Biochemist: The target is an RNA-binding S4 domain-containing protein from Marinicauda: MPQALGIQPGHRRREGVSEAGLDKPSSQRCDLWLFRARFFKSRAAATRFVDAGHVRVDRFGQIQRIERASFAVRPADILIFVIGQTALRLRVEDLADRRGPAREAQALYERLDQTM

The starting binder is a nanobody, numbered sequentially along its chain: QVQLVETGGGLVQTGGSLRLSCKASGRTDSITFVGWFRQAPGKERDFVAKINWVYGRTTYADSVKGRFTISRDNASNMVYLLMNNLKPEDTAVYYCAANARASGSPRSYDGYTYWGQGTQVTVSS

The predicted pose of the binder on its target:
């Protein structure tokens, strides 16, 4: 990996905002992640869904129910939930800094249920 | 459909450098990950590096960490593998791979759907 990370980019940003992934978070709220991954059209819908206990996480082989929408998901977590009639098992691949178009959302996870 | 074409292979001395290029074309809007793999004669195809096509997160095999750098240029649909401090054990055919959607690990060859033809890298003593 390059060691030249002490240089400034040619343009200024608000402190704490990542443009190149140099300060990427290691975790992200479950409701926010689900919203940015486009499983819900609004943050409020994602928050209500997670707070209602509809999401389980498999982390290190340990499955638990997520009790609060603020639960921090991490890369490699497997999220398990049902939307409508569709059961989903998703491995978290990355964390987003925005809700982007569908391709960006699809890059945030690997669907495991497509092998069933 | 996605087509991948690798270029940049060749013969190089131990300690030298090469940059491999992979041009993606076709339905590139379906790509989520791009990886580099290599296969030495008589060996299985081994993971080298991957990049999240969208978010830029990179991952490397332990044997190449600190020597190889994967990068992308989304505007040109190019992925690069810069290989520094090359060693004879790096000699292999190098393949670019793209994963539009996979059930397996993006660190495994069976998690990738699209493959290039390969480019030979030979590192002489």
């Amino acid at each position: 990996m390059p060691q030249a990370l002490g240089i400034q980019p040619g343009h200024r940003r608000r402190e704490g905002v990542s443009e190149a992934g140099l300060d990427k978070p290691s975790s992200q709220r479950c409701d926010l992640w689900l919203f940015r991954a486009r499983f819900f059209k609004s943050r409020a819908a994602a928050t209500r869904f997670v707070d209602a206990g509809h999401v389980r996480v498999d982390r290190f082989g340990q499955i638990q129910r997520i009790e609060r929408a603020s639960f921090a998901v991490r890369p490699a977590d497997i999220l398990i939930f049902v939307i409508g009639q569709t059961a989903l098992r998703l491995r978290v691949e990355d964390l987003a800094d925005r809700r982007g178009p569908a391709r960006e959302a699809q890059a945030l996870y690997e669907r495991l249920d497509q092998t069933m | 459909q996605v087509q991948l074409v690798e270029t940049g292979g060749g013969l190089v001395q131990t300690g030298g450098s090469l940059r491999l290029s992979c041009k993606a074309s076709g339905r590139t809007d379906s790509i989520t990950f791009v990886g580099w793999f290599r296969q030495a004669p008589g060996k299985e195809r081994d993971f080298v590096a991957k990049i999240n096509w969208v978010y830029g997160r990179t991952t490397y095999a332990d044997s190449v960490k600190g020597r190889f750098t994967i990068s992308r240029d989304n505007a040109s649909n190019m992925v690069y593998l810069l290989m520094n401090n090359l060693k004879p054990e790096d000699t292999a055919v190098y393949y670019c791979a793209a994963n539009a959607r996979a059930s397996g690990s993006p660190r495994s060859y069976d998690g990738y759907t699209y493959w290039g033809q390969g480019t030979q890298v030979t590192v002489s003593s």

How does it sit?

Structural biologist: Every structure and binding outcome here is computed, not measured. CDR2 supplies most of the contact. Its Val54 and Tyr55 lie against the target helix spanning Arg103 to Leu108, and Asn52 hydrogen-bonds to that helix's backbone at Ala107. Binder Lys50 and Arg57 form salt bridges with target Glu93 and Asp94, respectively. Phe33 in CDR1 also meets Glu93, while Pro106 in CDR3 rests against target Glu110.

Biochemist: What does V54G do in CDR2?

Structural biologist: Predicted affinity falls. Valine fits against target Arg103, Glu104 and Ala107, whereas the glycine design cannot be placed reliably. Removing the side chain probably costs nonpolar contact and loosens the loop.

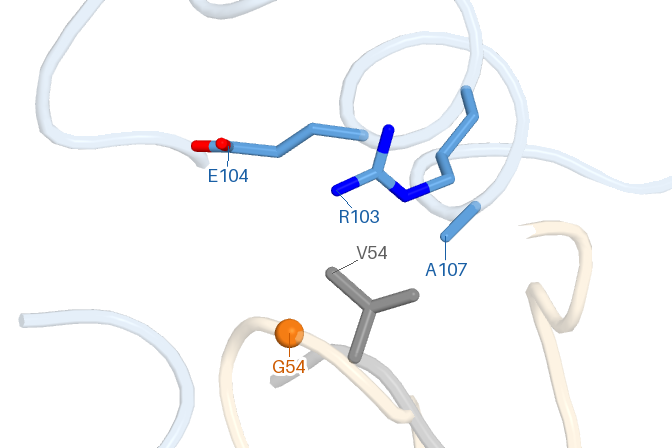
V54G beside target Arg103, Glu104 and Ala107, with the old side chain gray, the new residue orange and the target blue. In every panel, a dashed line is a polar contact in that particular model; a bond that most other predictions lack is treated as absent in the text.

Biochemist: And R101Y, in CDR3?

Structural biologist: Predicted binding is about the same. Arginine only grazes target Gln114, while tyrosine lies against target Gln106 in a shifted pose. The starting design remains the current lead.

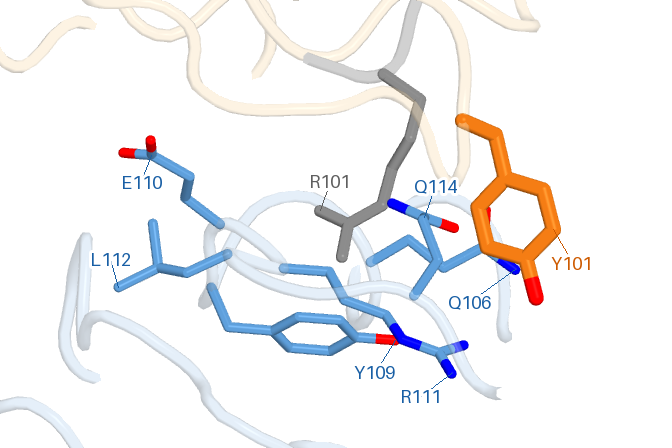
R101Y with nearby target residues, including Gln106 and Gln114.

Biochemist: What about combining S30N, V54G, Y55N and S103P, across all three loops?

Structural biologist: That is a poorer predicted binder, with no dependable pose. Binder Ser30 and Ser103 have little target contact to lose. Tyr55, however, touches target Asp94, Ala96, Glu104, Ala107 and Leu108, and hydrogen-bonds to the Glu104 backbone. Its loss may matter, but V54G is already unfavorable alone.

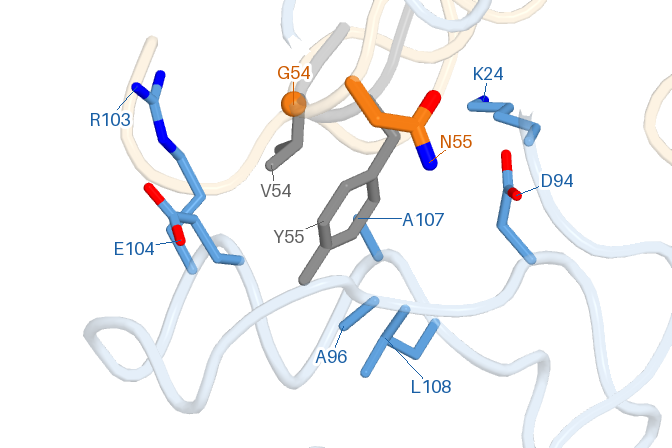
Y55N and V54G laid onto the earlier pose, near target Asp94, Glu104 and Ala107.

Biochemist: How does Y55H fare alone?

Structural biologist: It is predicted to weaken binding, and the placement becomes uncertain. Histidine is aromatic but shorter and more polar, so it probably cannot both cover tyrosine's patch and reach the target's Glu104 backbone.

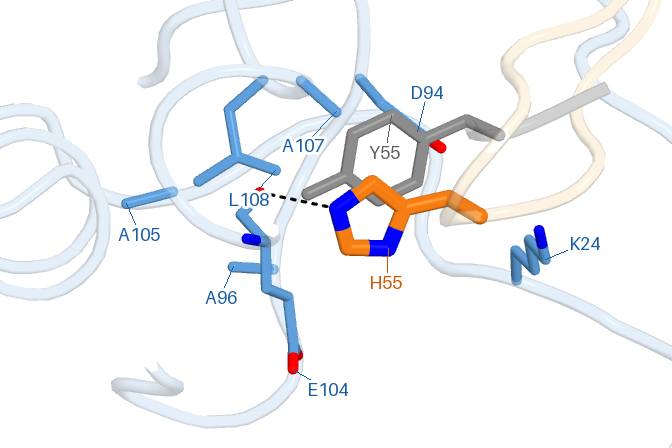
Y55H among target Asp94, Ala96, Glu104, Ala107 and Leu108.

Biochemist: What happens with R101N in CDR3?

Structural biologist: Predicted affinity holds roughly steady. A glancing contact with target Gln114 gives way to an equally light one with Gln106, and the change is not kept.

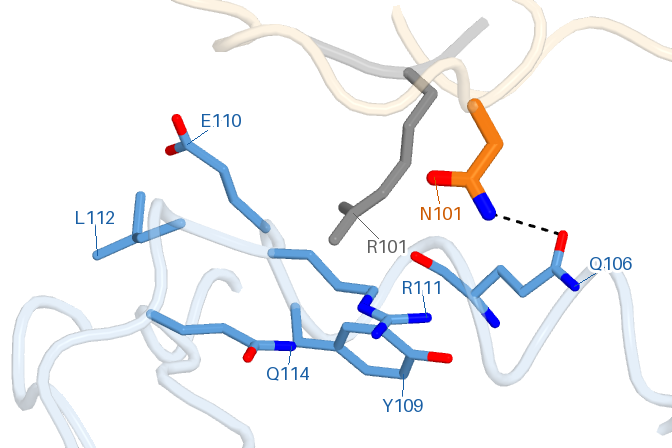
R101N with the target stretch from Gln106 to Gln114.

Biochemist: And D29A, in CDR1?

Structural biologist: The modelled interaction is essentially unchanged. Aspartate brushes target Arg103; with alanine, the pose shifts and the binder backbone hydrogen-bonds to that arginine. The negative charge seems dispensable, but the current lead stands.

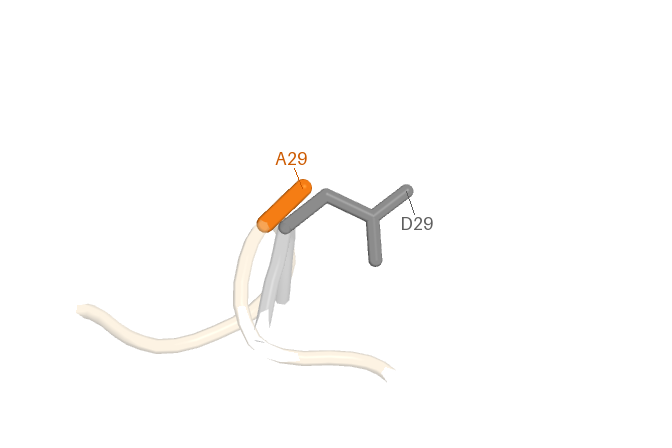
D29A, with the old binder laid onto the new pose and no target residue close enough to draw.

Biochemist: What does Y55R do in CDR2?

Structural biologist: The design is predicted to bind more weakly, and no convincing pose emerges. Target Asp94 and Glu104 offer negative charges nearby, but a flexible, charged chain apparently cannot replace a flat ring against target Ala107 and Leu108.

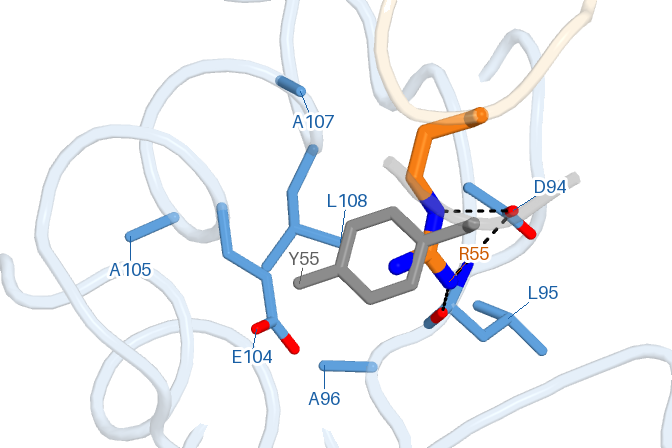
Y55R near target Asp94, Glu104, Ala107 and Leu108.

Biochemist: How about D29S with I31T, both in CDR1?

Structural biologist: Predicted affinity stays about level, so neither is kept. Both positions go from skimming target Arg103 to hydrogen-bonding with it through their backbones. Such bonds may simply replace bonds to water.

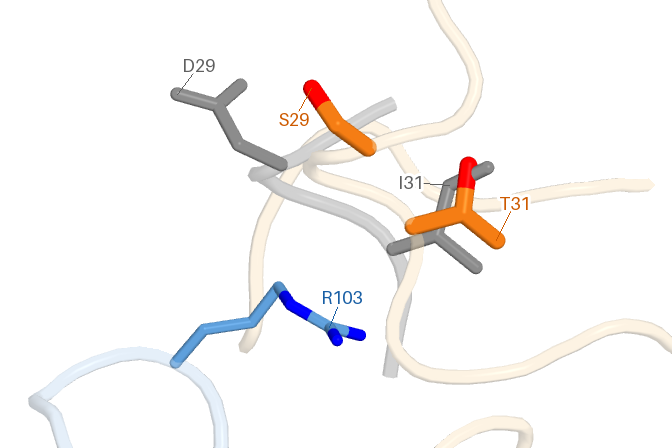
D29S and I31T beside target Arg103.

Biochemist: And T32I, in the same loop?

Structural biologist: Predicted affinity rises, making this the current lead. Threonine hardly reaches target Gln106 and Ala107, while isoleucine settles against both. The larger, nonpolar side chain probably covers this helix face better. The pose shifts, and binder Tyr55 loses its packing against target Glu104 but keeps the hydrogen bond.

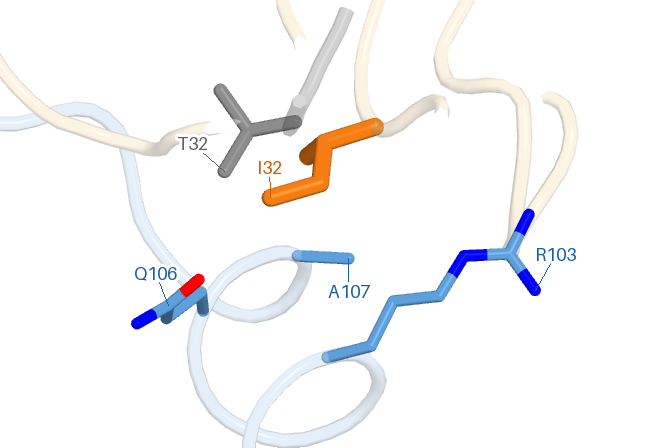
T32I beside target Arg103, Gln106 and Ala107.

Biochemist: What does R107Y do in CDR3?

Structural biologist: The modelled interaction gets weaker. Arginine forms a salt bridge with target Glu110, despite lying near the positive target Arg91. Tyrosine leans on Arg91 in a shifted pose, and binder Ser105 gains a hydrogen bond to Glu110, which apparently does not repay the lost bridge.

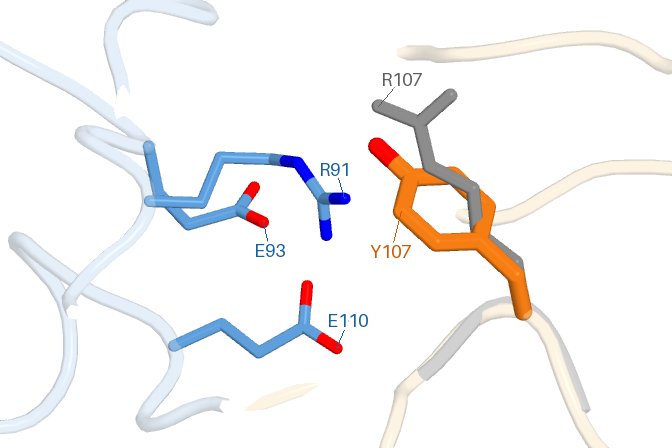
R107Y near target Arg91, Glu93 and Glu110, with the old binder laid onto the new pose.

Biochemist: What about I32T, Y55R, A102P and R107Y together?

Structural biologist: Predicted affinity falls sharply, and the binder has no reliable placement. It gives up Ile32's helix contact, Tyr55's ring and Arg107's salt bridge, and proline may constrain CDR3 at a position with only light contact. The blame cannot be divided among them.

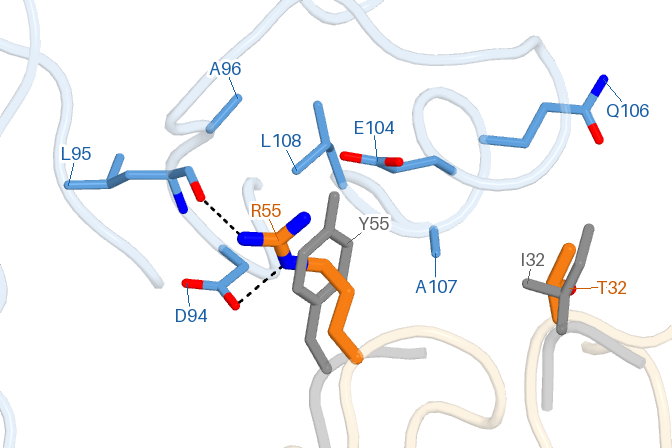
Y55R and I32T near target Asp94, Glu104, Gln106 and Ala107.

Biochemist: And A102T, in CDR3?

Structural biologist: There is little difference in predicted binding. Alanine lightly touches target Gln106, Tyr109 and Arg111, while threonine sits more closely against Gln106. The current lead still carries only T32I.

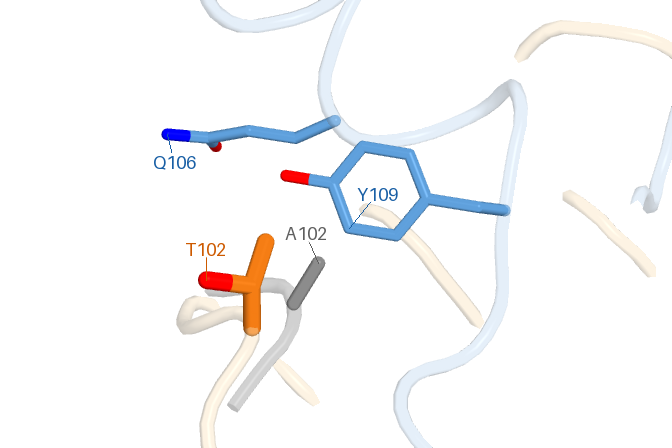
A102T beside target Gln106 and Tyr109.

Biochemist: How does F33D fare in CDR1?

Structural biologist: It gives a poorer predicted binder. The ring resting on target Glu93 becomes a negative charge beside that same acid, and the binder adopts a different pose. Repulsion and lost packing are both plausible causes.

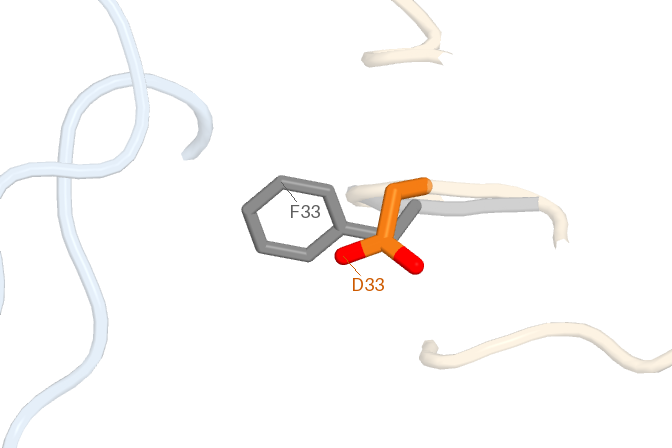
F33D, with the old binder laid onto the new pose and no target residue within drawing range.

Biochemist: What about Y55V in CDR2?

Structural biologist: It is predicted to weaken binding greatly, leaving no trustworthy pose. Valine is nonpolar, but probably too short to span target Asp94, Ala107 and Leu108, and it has no hydroxyl for the Glu104 backbone.

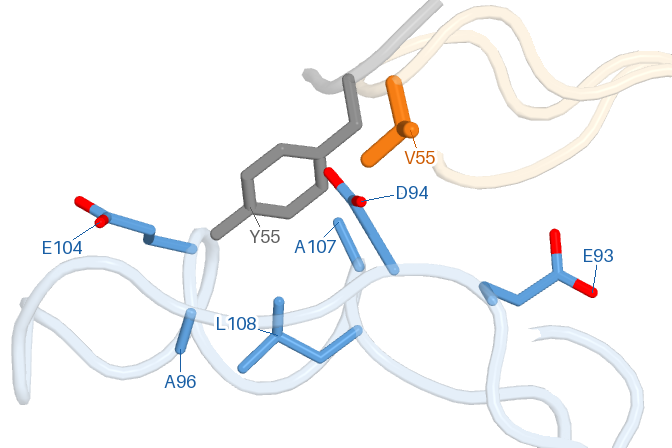
Y55V among target Asp94, Glu104, Ala107 and Leu108.

Biochemist: And N99Q, in CDR3?

Structural biologist: The design is predicted to bind much more tightly and becomes the current lead. Neither amide contacts the target steadily, so direct contacts do not explain it. The effect may be indirect: the pose shifts, binder Asn52 gains a hydrogen bond to target Glu93, and binder Ala102 closes against target Tyr109.

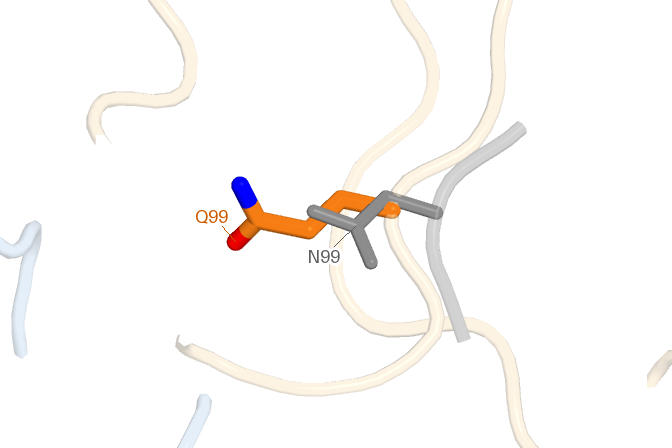
N99Q, with no target residue close enough to draw.

Biochemist: What happens with I31L in CDR1 plus A102V, R107Y and D110P in CDR3?

Structural biologist: The modelled interaction gets stronger, and all four are carried forward. Binder Leu31 keeps the backbone hydrogen bond that Ile31 makes to target Arg103. Val102 trades alanine's packing for a backbone hydrogen bond to target Gln106, while Pro110 loses aspartate's faint touch on target Gln114. Tyr107 gives up the salt bridge but reaches target Phe39, Ile83, Thr86 and Leu88, and its backbone bonds to target Arg111. In the shifted pose, binder Ile32 and Phe33 gain helix contacts, though Asn52 loses its bond to target Glu93.

Since R107Y alone lowers predicted affinity in an earlier design, tyrosine may need this altered setting to reach that largely nonpolar patch. No single change can take the credit.

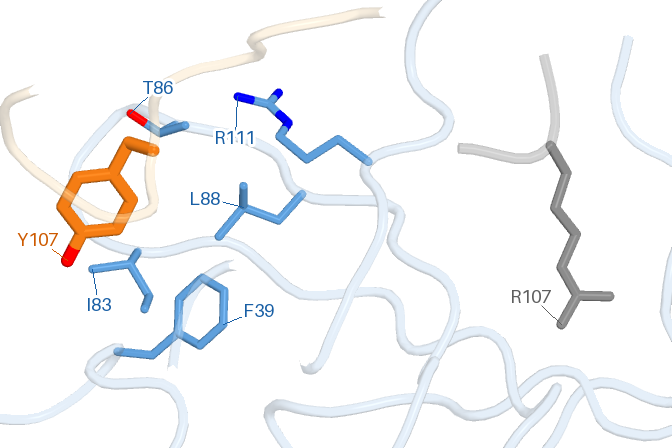
R107Y near target Phe39, Ile83, Thr86, Leu88 and Arg111, with the old binder laid onto the new pose.

Biochemist: What does V54T do in CDR2?

Structural biologist: Predicted affinity falls, so valine stays. Threonine retains contact with target Glu104 and Ala107 but loses Arg103. The pose shifts, with CDR3 gaining contacts around target Arg111 while CDR1 loses some at Arg103 and Ala107. The two side chains are similar in shape, suggesting that this spot prefers a methyl to a hydroxyl.

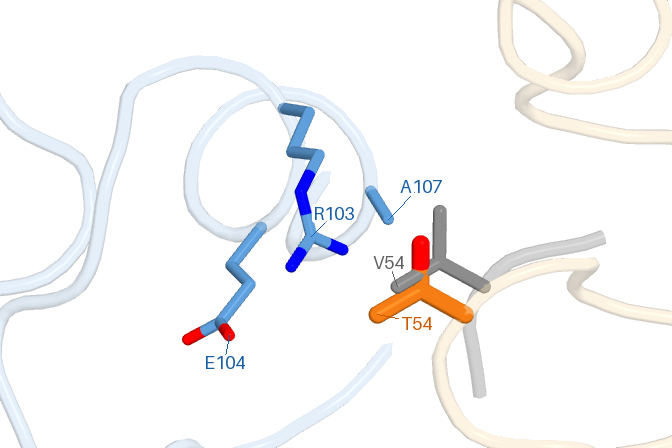
V54T beside target Arg103, Glu104 and Ala107.

Biochemist: And R101Y with S105A, both in CDR3?

Structural biologist: The pair is predicted to strengthen binding and is kept. Arginine rests on target Arg103, whereas tyrosine spreads across target Ala102, Arg103 and Gln106. Binder Ala105 also meets Gln106, where serine has no lasting contact. Binder Pro106 takes over target Leu88 from Tyr107, which also leaves target Ile83. R101Y alone is neutral in the starting design, so the gain may reflect S105A, the pairing or the intervening changes.

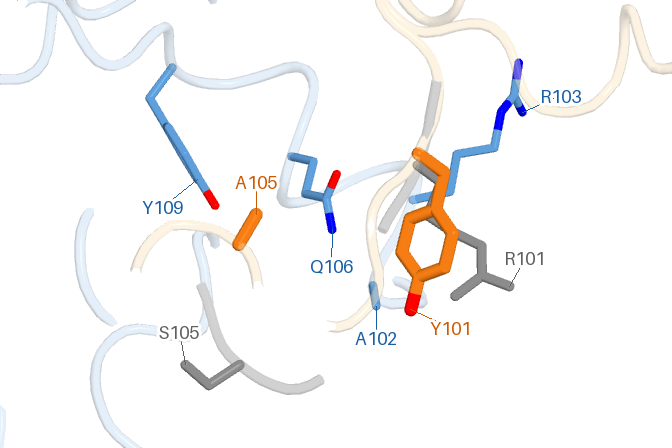
R101Y and S105A beside target Ala102, Arg103, Gln106 and Tyr109.

Biochemist: Which design comes out best overall?

Structural biologist: The one carrying I31L, T32I, N99Q, R101Y, A102V, S105A, R107Y and D110P. It is a far better predicted binder than the start, with a confidently modelled interface: QVQLVETGGGLVQTGGSLRLSCKASGRTDSLIFVGWFRQAPGKERDFVAKINWVYGRTTYADSVKGRFTISRDNASNMVYLLMNNLKPEDTAVYYCAAQAYVSGAPYSYPGYTYWGQGTQVTVSS

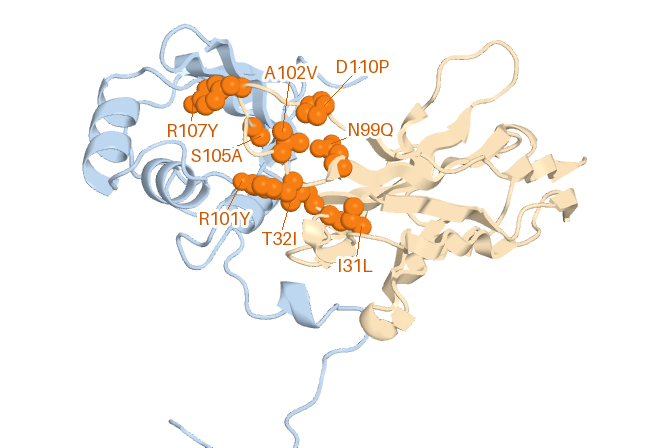
The whole final complex, with the target pale blue, the binder pale orange and side chains that differ from the start as orange spheres.

Biochemist: So what does this target want from a binder?

Structural biologist: The predictions favor covering the target's Arg103 to Leu108 helix with nonpolar and aromatic side chains: isoleucine at binder position 32, valine at 54 and tyrosine at 55, whose hydroxyl reaches the helix backbone. Beside these, they favor keeping the ring of binder Phe33. Binder Lys50 pairs with target Glu93 and Glu110, and Arg57 with target Asp94, though neither binder position is varied.

In CDR3, they favor Gln99, which ends up hydrogen-bonded to target Glu110. Binder Tyr101, Val102 and Ala105 gather around target Gln106, while the Pro106 and Tyr107 backbones bond to target Arg111. The substitutions among these are supported only in combination.

They argue against shrinking Val54 or making it polar, replacing Tyr55, putting an acid at binder position 33, or surrendering a salt bridge without enough packing in return.